# Substitutions in a minibinder against the sulfurtransferase TusA

The target was the sulfurtransferase TusA from Moraxellaceae: MSQNTEQADKQTYEQTPNHTLDTKGLICPEPVMLLHKTIRKAAGGECIEVLATDPATTRDIPNFCRHLGHTLSLEQTLEDGSYRYLIIKKN

The starting minibinder was: SSKELRYHVKMVLDFIIRKGREARRLRADPNSRPSDFRKLVRQTKRVVKTVKLVLDPKDKSVQRVLKLLNELIALLRMLVKEAEAKEAAQAQ

The two are predicted to dock like this:
């Protein structure tokens, strides 16, 4: 078994975003409301990247995904202290 | 859908409650300044813009939250004036 299988498995956890939504500087409820608008434009299975600075998004975005049935595939805090999310729209 | 609409209406109502609480805390704080209340005005006005962009303004529940947001803006503007008057009185 080659090293290529392990590298591919690690890379398959992060889907390349089809849409990017920049909400840096915005506060609740705006990031989630704008995400809703972006989700409406996306097709099922597409990946939406969200950038945010409001700490409330660490609660609100997971809750939005759970409530509406989308998959939160990545939640990370970047080096500058901002947040990055990858969301897969339900089929 | 009505599920998505209800979710966002609730988030806007929660925002209104939180800003009301923040305004009360600032009003009671002797160190608050007019700029603290002006920030709340700006934040609330931005939420009005986002509600109009994302939600259908012809929906009755959307119209109700817009009315509440505008009433909050009016209250916050009064608090800006109150804070400005206090600041002016202290400068005597």
């Amino acid at each position: 078994m080659s090293q290529n299988t392990e590298q591919a498995d690690k890379q398959t956890y992060e889907q390349t975003p089809n849409h990017t939504l920049d909400t840096k500087g915005l506060i609740c409820p705006e990031p989630v409301m704008l995400l809703h608008k972006t989700i409406r434009k996306a097709a099922g299975g597409e990946c939406i990247e969200v950038l945010a600075t409001d700490p409330a998004t660490t609660r609100d975005i997971p809750n939005f995904c759970r409530h509406l049935g989308h998959t939160l595939s990545l939640e990370q805090t970047l080096e500058d202290g901002s947040y990055r999310y990858l969301i897969i729209k339900k089929n | 859908s009505s599920k998505e609409l209800r979710y966002h209406v609730k988030m806007v109502l929660d925002f209104i409650i939180r800003k009301g609480r923040e305004a009360r805390r600032l009003r009671a704080d002797p160190n608050s300044r007019p700029s603290d209340f002006r920030k709340l005005v700006r934040q609330t006005k931005r939420v009005v813009k986002t509600v109009k962009l994302v939600l259908d303004p012809k929906d009755k529940s959307v119209q109700r939250v817009l009315k509440l947001l505008n009433e909050l803006i009016a209250l916050l503007r009064m608090l800006v004036k109150e804070a400005e008057a206090k600041e002016a009185a202290q400068a005597q």

All structures and binding outcomes described here were predicted by computation, and none was measured.

Variant 1. Gln43Leu changed a residue in the binder's second helix that rested against Ile27, in a target loop. The substitution was predicted to be beneficial, and the variant became the incumbent. Leucine kept that contact, while binder Thr50 lost its hydrogen bond and packing with target Glu30. A nonpolar side chain may have suited the isoleucine better than an amide did.

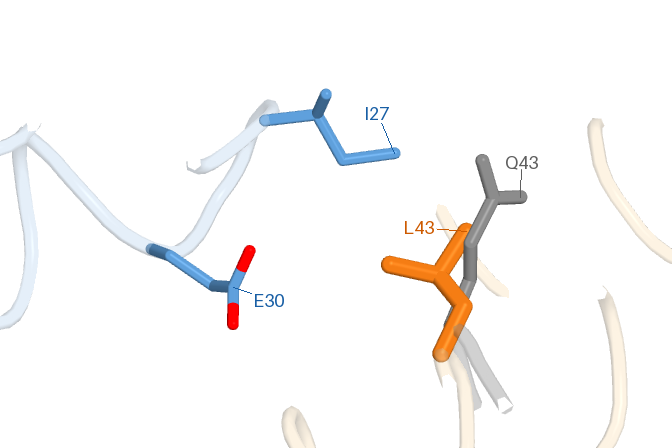
Gln43Leu near target Ile27 and Glu30, with the old side chain in gray, the new one in orange and target residues in blue. The close-ups each come from a single predicted structure, whose polar contacts are dashed; the discussion ignores those that don't recur across predictions.

Variant 2. Met11Arg replaced a first-helix methionine that lay against target Pro29, Val32 and Asp60. It was predicted to be deleterious and was dropped. Arginine only grazed target Cys28, Pro29 and Asp60, and binder Val12 lost touch with target Met33. In this setting, the binder apparently gave up nonpolar packing without gaining a salt bridge.

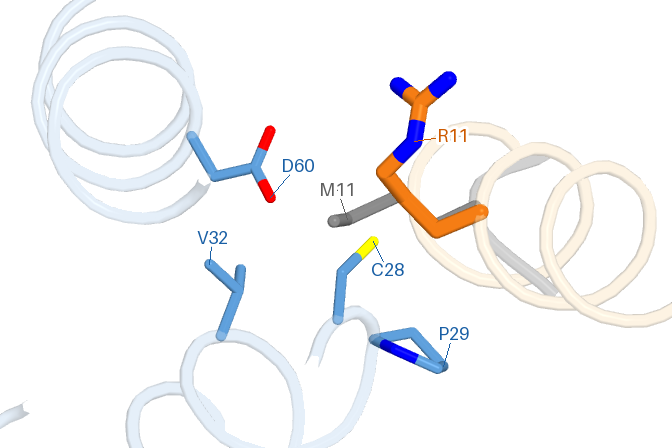
Met11Arg with target Cys28, Pro29, Val32 and Asp60.

Variant 3. Tyr7Phe removed a first-helix hydroxyl. The tyrosine had hydrogen-bonded to the backbone of target Asp60 and Phe64 and leaned on Phe64 and His67. The change was predicted to be neutral, so the incumbent stood. Phenylalanine met target Val32, Asn63, Phe64 and His67, and this broader packing may have offset the lost hydrogen bonds.

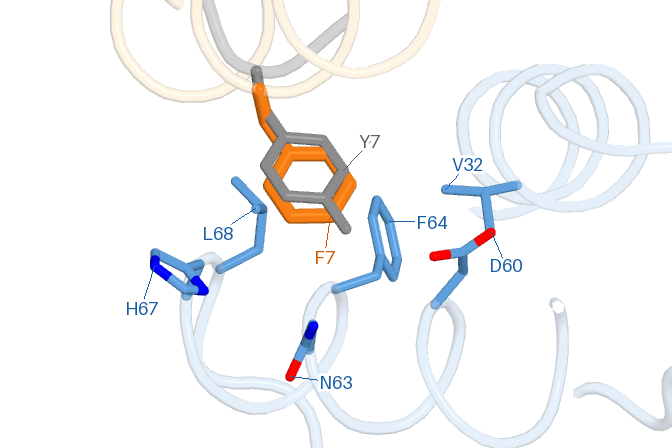
Tyr7Phe with target Val32, Asp60, Asn63, Phe64, His67 and Leu68.

Variant 4. Met11Phe put a ring in place of the methionine touching target Pro29, Val32 and Asp60. This was predicted to be strongly deleterious and was discarded. Phenylalanine reached the same residues, though binder Val54 lost contact with target Lys37. The contacts did not explain so large a loss; a rigid ring may have fitted less well than a flexible chain.

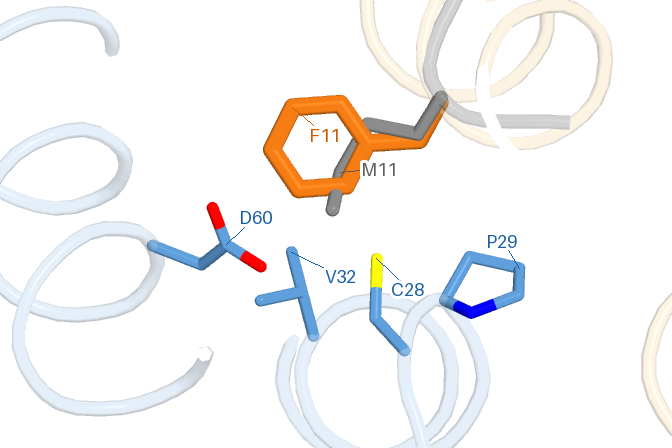
Met11Phe with target Cys28, Pro29, Val32 and Asp60.

Variant 5. Leu43Gln, Arg46Phe and Leu55Arg were made together. Binder Leu43 had touched target Ile27, second-helix Arg46 had met target Leu26 and formed a salt bridge with Glu30, and loop residue Leu55 had rested on target Met33. The set was predicted to be strongly deleterious and was not kept. Gln43 still reached target Ile27, but Phe46 only brushed Leu26 and Glu30, and Arg55 sat near the target's like-charged Arg40. A new salt bridge from binder Glu4 to Arg40 evidently did not compensate. The lost bridge to Glu30 and the repulsion were both plausible causes, though neither was isolated.

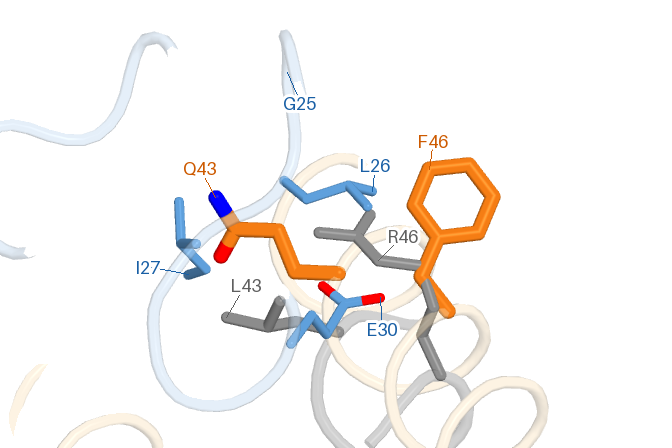
Arg46Phe and Leu43Gln with target Gly25, Leu26, Ile27 and Glu30.

Variant 6. Tyr7Phe and Met11Arg were combined with Thr50Val. Binder Tyr7 had engaged target Asp60, Phe64 and His67; Met11 had touched target Pro29, Val32 and Asp60; and second-helix Thr50 had lain against target Met33 and Leu34. The combination was predicted to be beneficial, and all three substitutions entered the incumbent. Phe7 contacted target Val32, Asn63 and Phe64, Val50 met Met33, and Arg11 now lay against Cys28 and formed a salt bridge with Asp60. Removing the tyrosine hydroxyl may have given arginine access to the aspartate, but valine was never tested alone, so the credit belonged to the set.

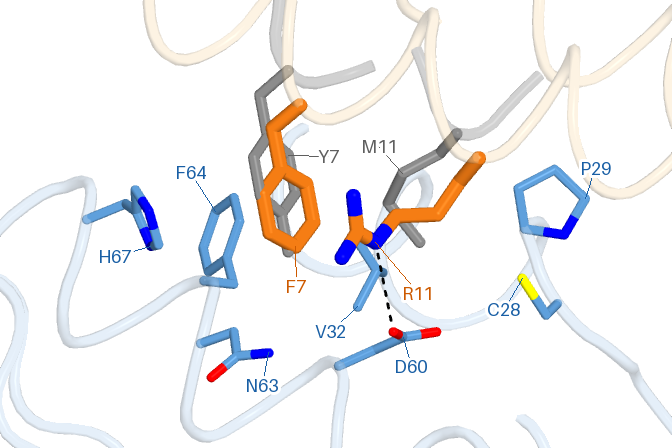
Tyr7Phe and Met11Arg with target Cys28, Pro29, Val32, Asp60, Asn63, Phe64 and His67.

Variant 7. Arg46Glu reversed the charge of the binder residue paired with target Glu30. The reversal was predicted to be strongly deleterious and was rejected. The binder shifted its pose, leaving Glu46 against target Met33. Replacing an attraction with a repulsion probably disfavored the earlier arrangement.

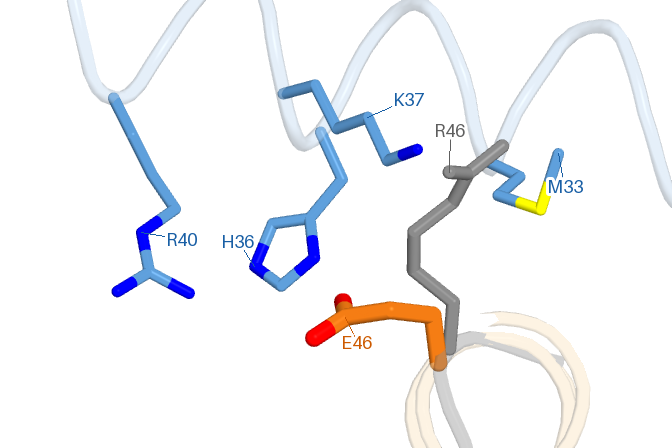
Arg46Glu with target Met33, His36, Lys37 and Arg40, the old binder laid onto the new pose.

Variant 8. Arg46Lys kept a positive charge on the side chain that bridged to target Glu30. It was predicted to be deleterious, and arginine stayed. Lysine touched Glu30 but formed no salt bridge, suggesting that arginine's reach and broad guanidinium group mattered in addition to its charge.

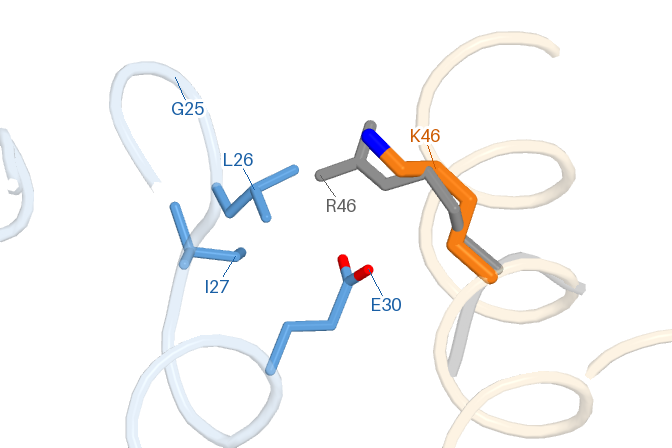
Arg46Lys with target Gly25, Leu26, Ile27 and Glu30.

Variant 9. Leu53Glu altered a second-helix residue lying along target Lys37. The substitution was predicted to be neutral and was not carried forward. Glutamate formed a salt bridge with the lysine, which may have been worth about as much as the packing it replaced.

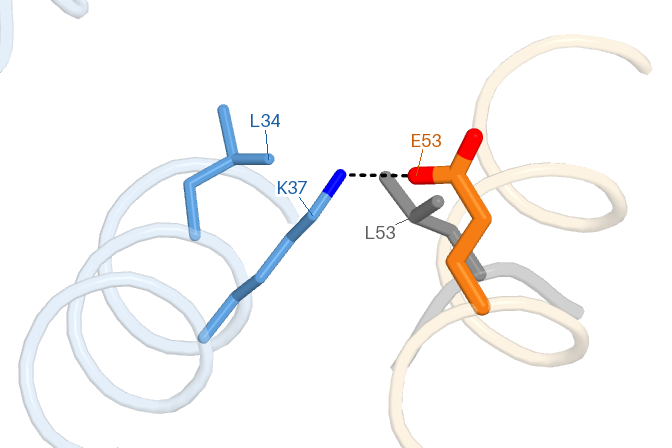
Leu53Glu with target Leu34 and Lys37.

Variant 10. Phe15Gln exchanged a first-helix ring that sat on target Pro29 for an amide. This was predicted to be strongly deleterious, and the incumbent was retained. Glutamine touched target Cys28 and Pro29, but binder Arg11 lost its contact with Cys28 and binder Arg18 lost its hydrogen bond to that residue's backbone. Aromatic rings stack well on proline, and this one may also have steadied its neighbors against the loop.

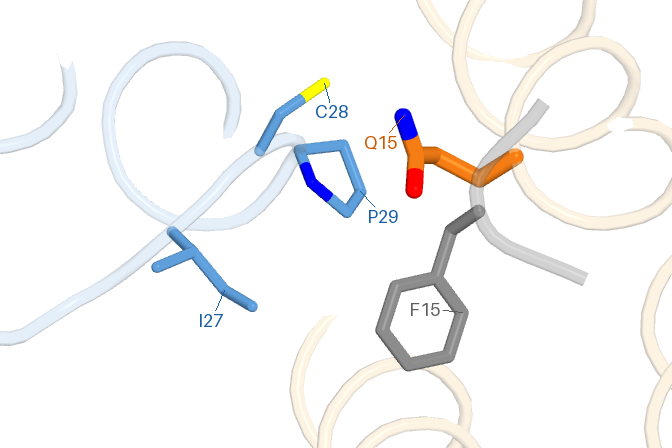
Phe15Gln with target Ile27, Cys28 and Pro29.

Variant 11. Arg46His placed an imidazole where arginine had formed the salt bridge to target Glu30. It was predicted to be strongly deleterious and was set aside. Histidine hydrogen-bonded to Glu30, but this shorter, mostly uncharged side chain was probably a poor substitute for the ion pair.

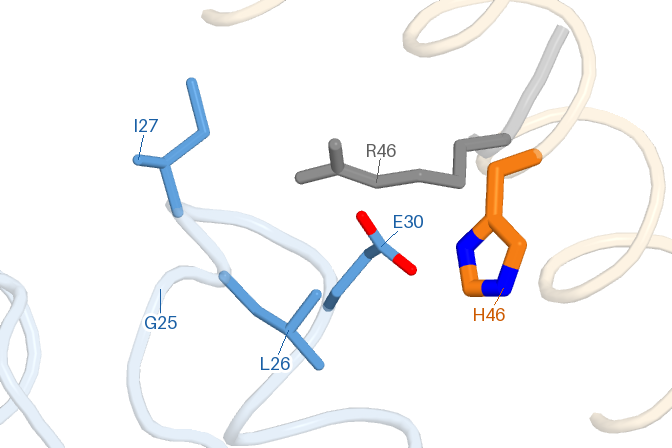
Arg46His with target Gly25, Leu26, Ile27 and Glu30.

Variant 12. Lys3Phe changed a residue near the start of the first helix that only skimmed target His67 and Leu68. The variant was predicted to be beneficial and became the incumbent. Phenylalanine settled against His67, and binder Phe7 and Arg11 both gained packing with target Asp60. Ring-to-ring contact may have seated this end of the helix more firmly.

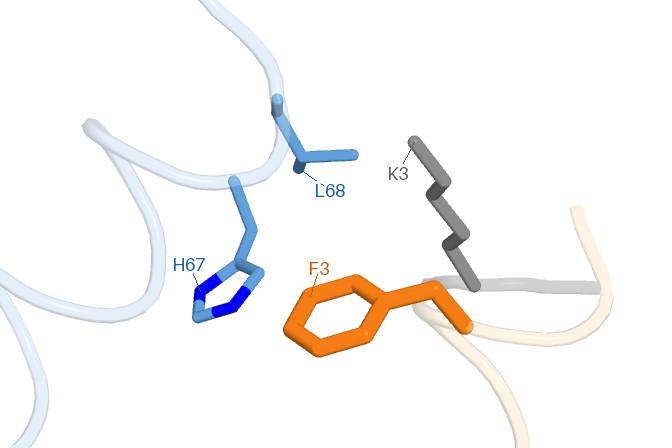
Lys3Phe with target His67 and Leu68.

Variant 13. Leu43Gln restored the original residue where leucine rested against target Ile27. The reversion was predicted to be neutral, so leucine remained. Glutamine made only marginal contact with Ile27. Leucine's advantage in variant 1 therefore seemed to depend on the rest of the interface.

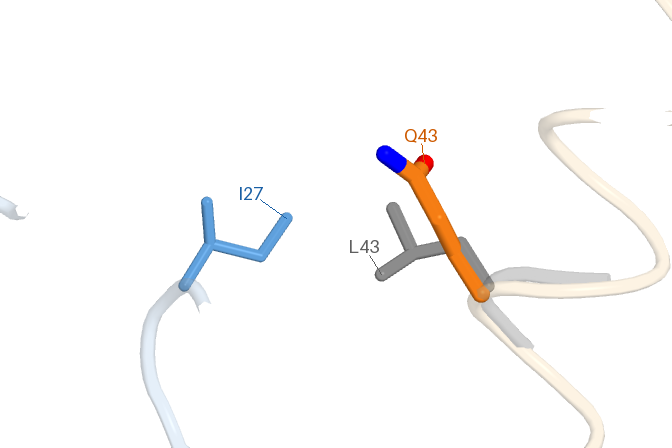
Leu43Gln with target Ile27.

Variant 14. Phe7His replaced the binder ring nestled among target Val32, Asp60 and Phe64. It was predicted to be strongly deleterious and was dropped. Histidine scarcely reached Val32, while binder His8 lost contact with target Phe64 and binder Arg11 lost its packing against Asp60. A smaller, more polar ring probably filled this site poorly.

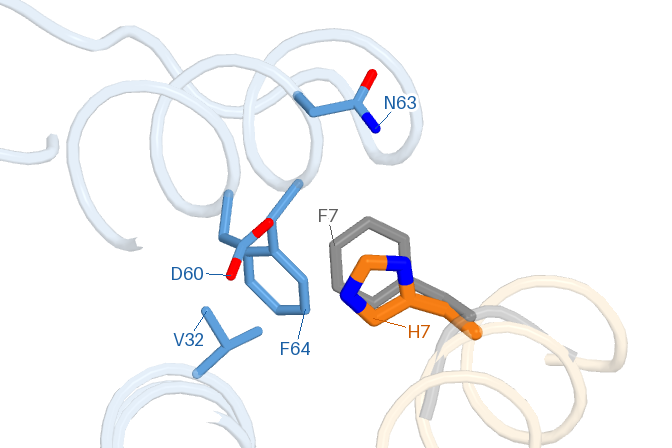
Phe7His with target Val32, Asp60, Asn63 and Phe64.

Variant 15. Arg11Met removed the binder arginine that touched target Cys28 and formed a salt bridge with Asp60, close to the target's own Arg59. The return to methionine was predicted to be strongly deleterious, and arginine was kept. Methionine again met target Pro29, Val32 and Asp60, but binder Phe7, His8 and Val12 lost contact with target Asp60, Phe64 and Pro29, respectively. Read alongside variant 2, this suggested that arginine was preferable only when its surroundings let the salt bridge form.

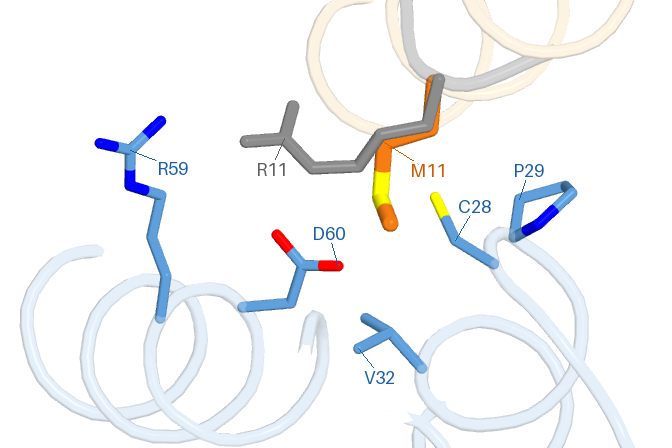
Arg11Met with target Cys28, Pro29, Val32, Arg59 and Asp60.

Variant 16. Arg18Lys changed a first-helix residue that hydrogen-bonded to the backbone of target Cys28. It was predicted to be neutral, leaving the incumbent unchanged. Lysine made no lasting contact with the target, so the hydrogen bond appeared to contribute little.

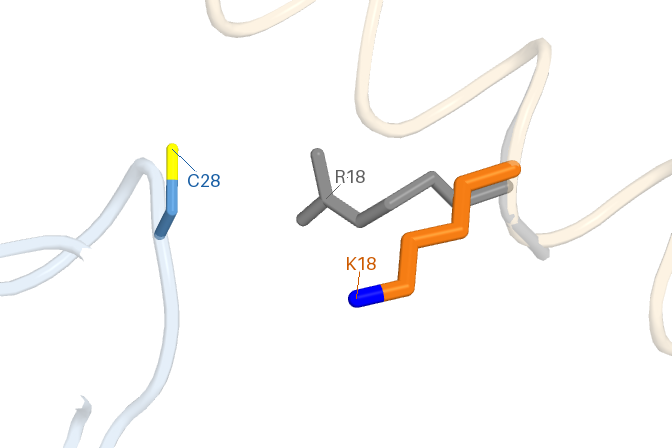
Arg18Lys with target Cys28.

Variant 17. Phe7Leu substituted an aliphatic side chain for the ring contacting target Val32, Asp60 and Phe64. The change was predicted to be strongly deleterious and was discarded. Leucine only grazed target Val32 and Asn63, and binder His8 and Arg11 lost the same packing as in variant 14. Hydrophobicity alone seemed insufficient at a site that had accepted both tyrosine and phenylalanine.

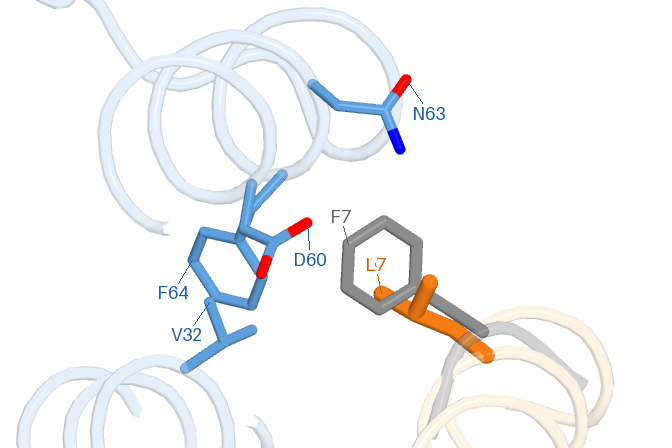
Phe7Leu with target Val32, Asp60, Asn63 and Phe64.

Variant 18. Lys19Ala, Arg46His and Val51Ile were introduced together. In the binder, first-helix Lys19 had brushed target Ile27, Arg46 had bridged to target Glu30, and second-helix Val51 had touched target Met33. The trio was predicted to be deleterious and was not adopted. Ala19 made no stable contact, His46 touched and hydrogen-bonded to Glu30, and Ile51 stayed on Met33. Given variant 11, the missing salt bridge was the likeliest cause. The loss was smaller here, but the effects of the other two substitutions could not be separated.

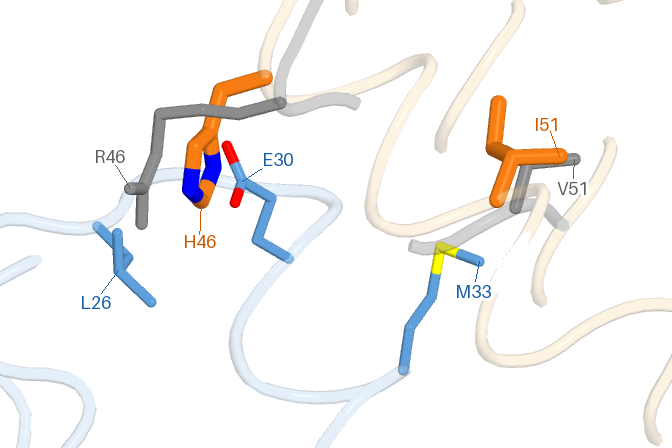
Arg46His and Val51Ile with target Leu26, Glu30 and Met33.

The best design was variant 12, which carried Lys3Phe, Tyr7Phe, Met11Arg, Gln43Leu and Thr50Val. It was predicted to be far better than the starting design, with a confidently modelled interface.

Its sequence was: SSFELRFHVKRVLDFIIRKGREARRLRADPNSRPSDFRKLVRLTKRVVKVVKLVLDPKDKSVQRVLKLLNELIALLRMLVKEAEAKEAAQAQ

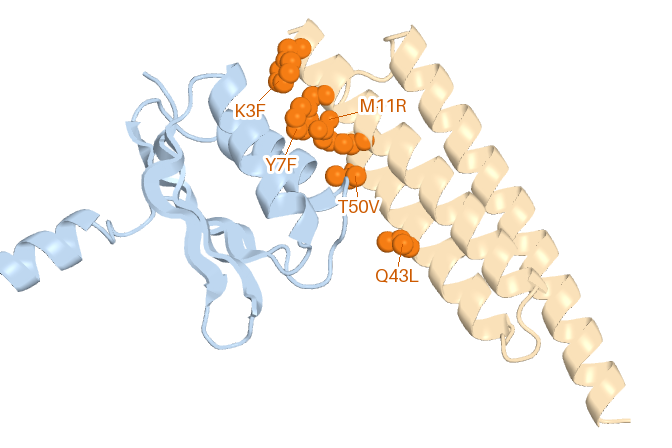
The whole final complex, with the target in pale blue, the binder in pale orange and side chains differing from the start as orange spheres.

Against TusA, the predictions favored large aromatic rings along the binder's first helix: Phe3 against target His67, Phe7 among Val32, Asp60 and Phe64, and Phe15 over Pro29. They also favored arginines facing the target's acids, with Arg46 paired to Glu30 and Arg11 to Asp60. The latter pairing appeared only once Phe7 and Val50 were present.

Binder Val50, Val51, Val54 and Leu55 formed a nonpolar surface around target Met33, and binder Glu4 and His8 hydrogen-bonded to target His36, although their individual contributions were not tested. Binder positions 18, 43 and 53 were more forgiving, accepting lysine, glutamine and glutamate, respectively, in the backgrounds tried.

The predictions argued against histidine or leucine at binder position 7, phenylalanine at 11, glutamine at 15, and every replacement tried for Arg46, even lysine. A positive charge at binder position 55, near target Arg40, was also suspect, though it was tested only in combination.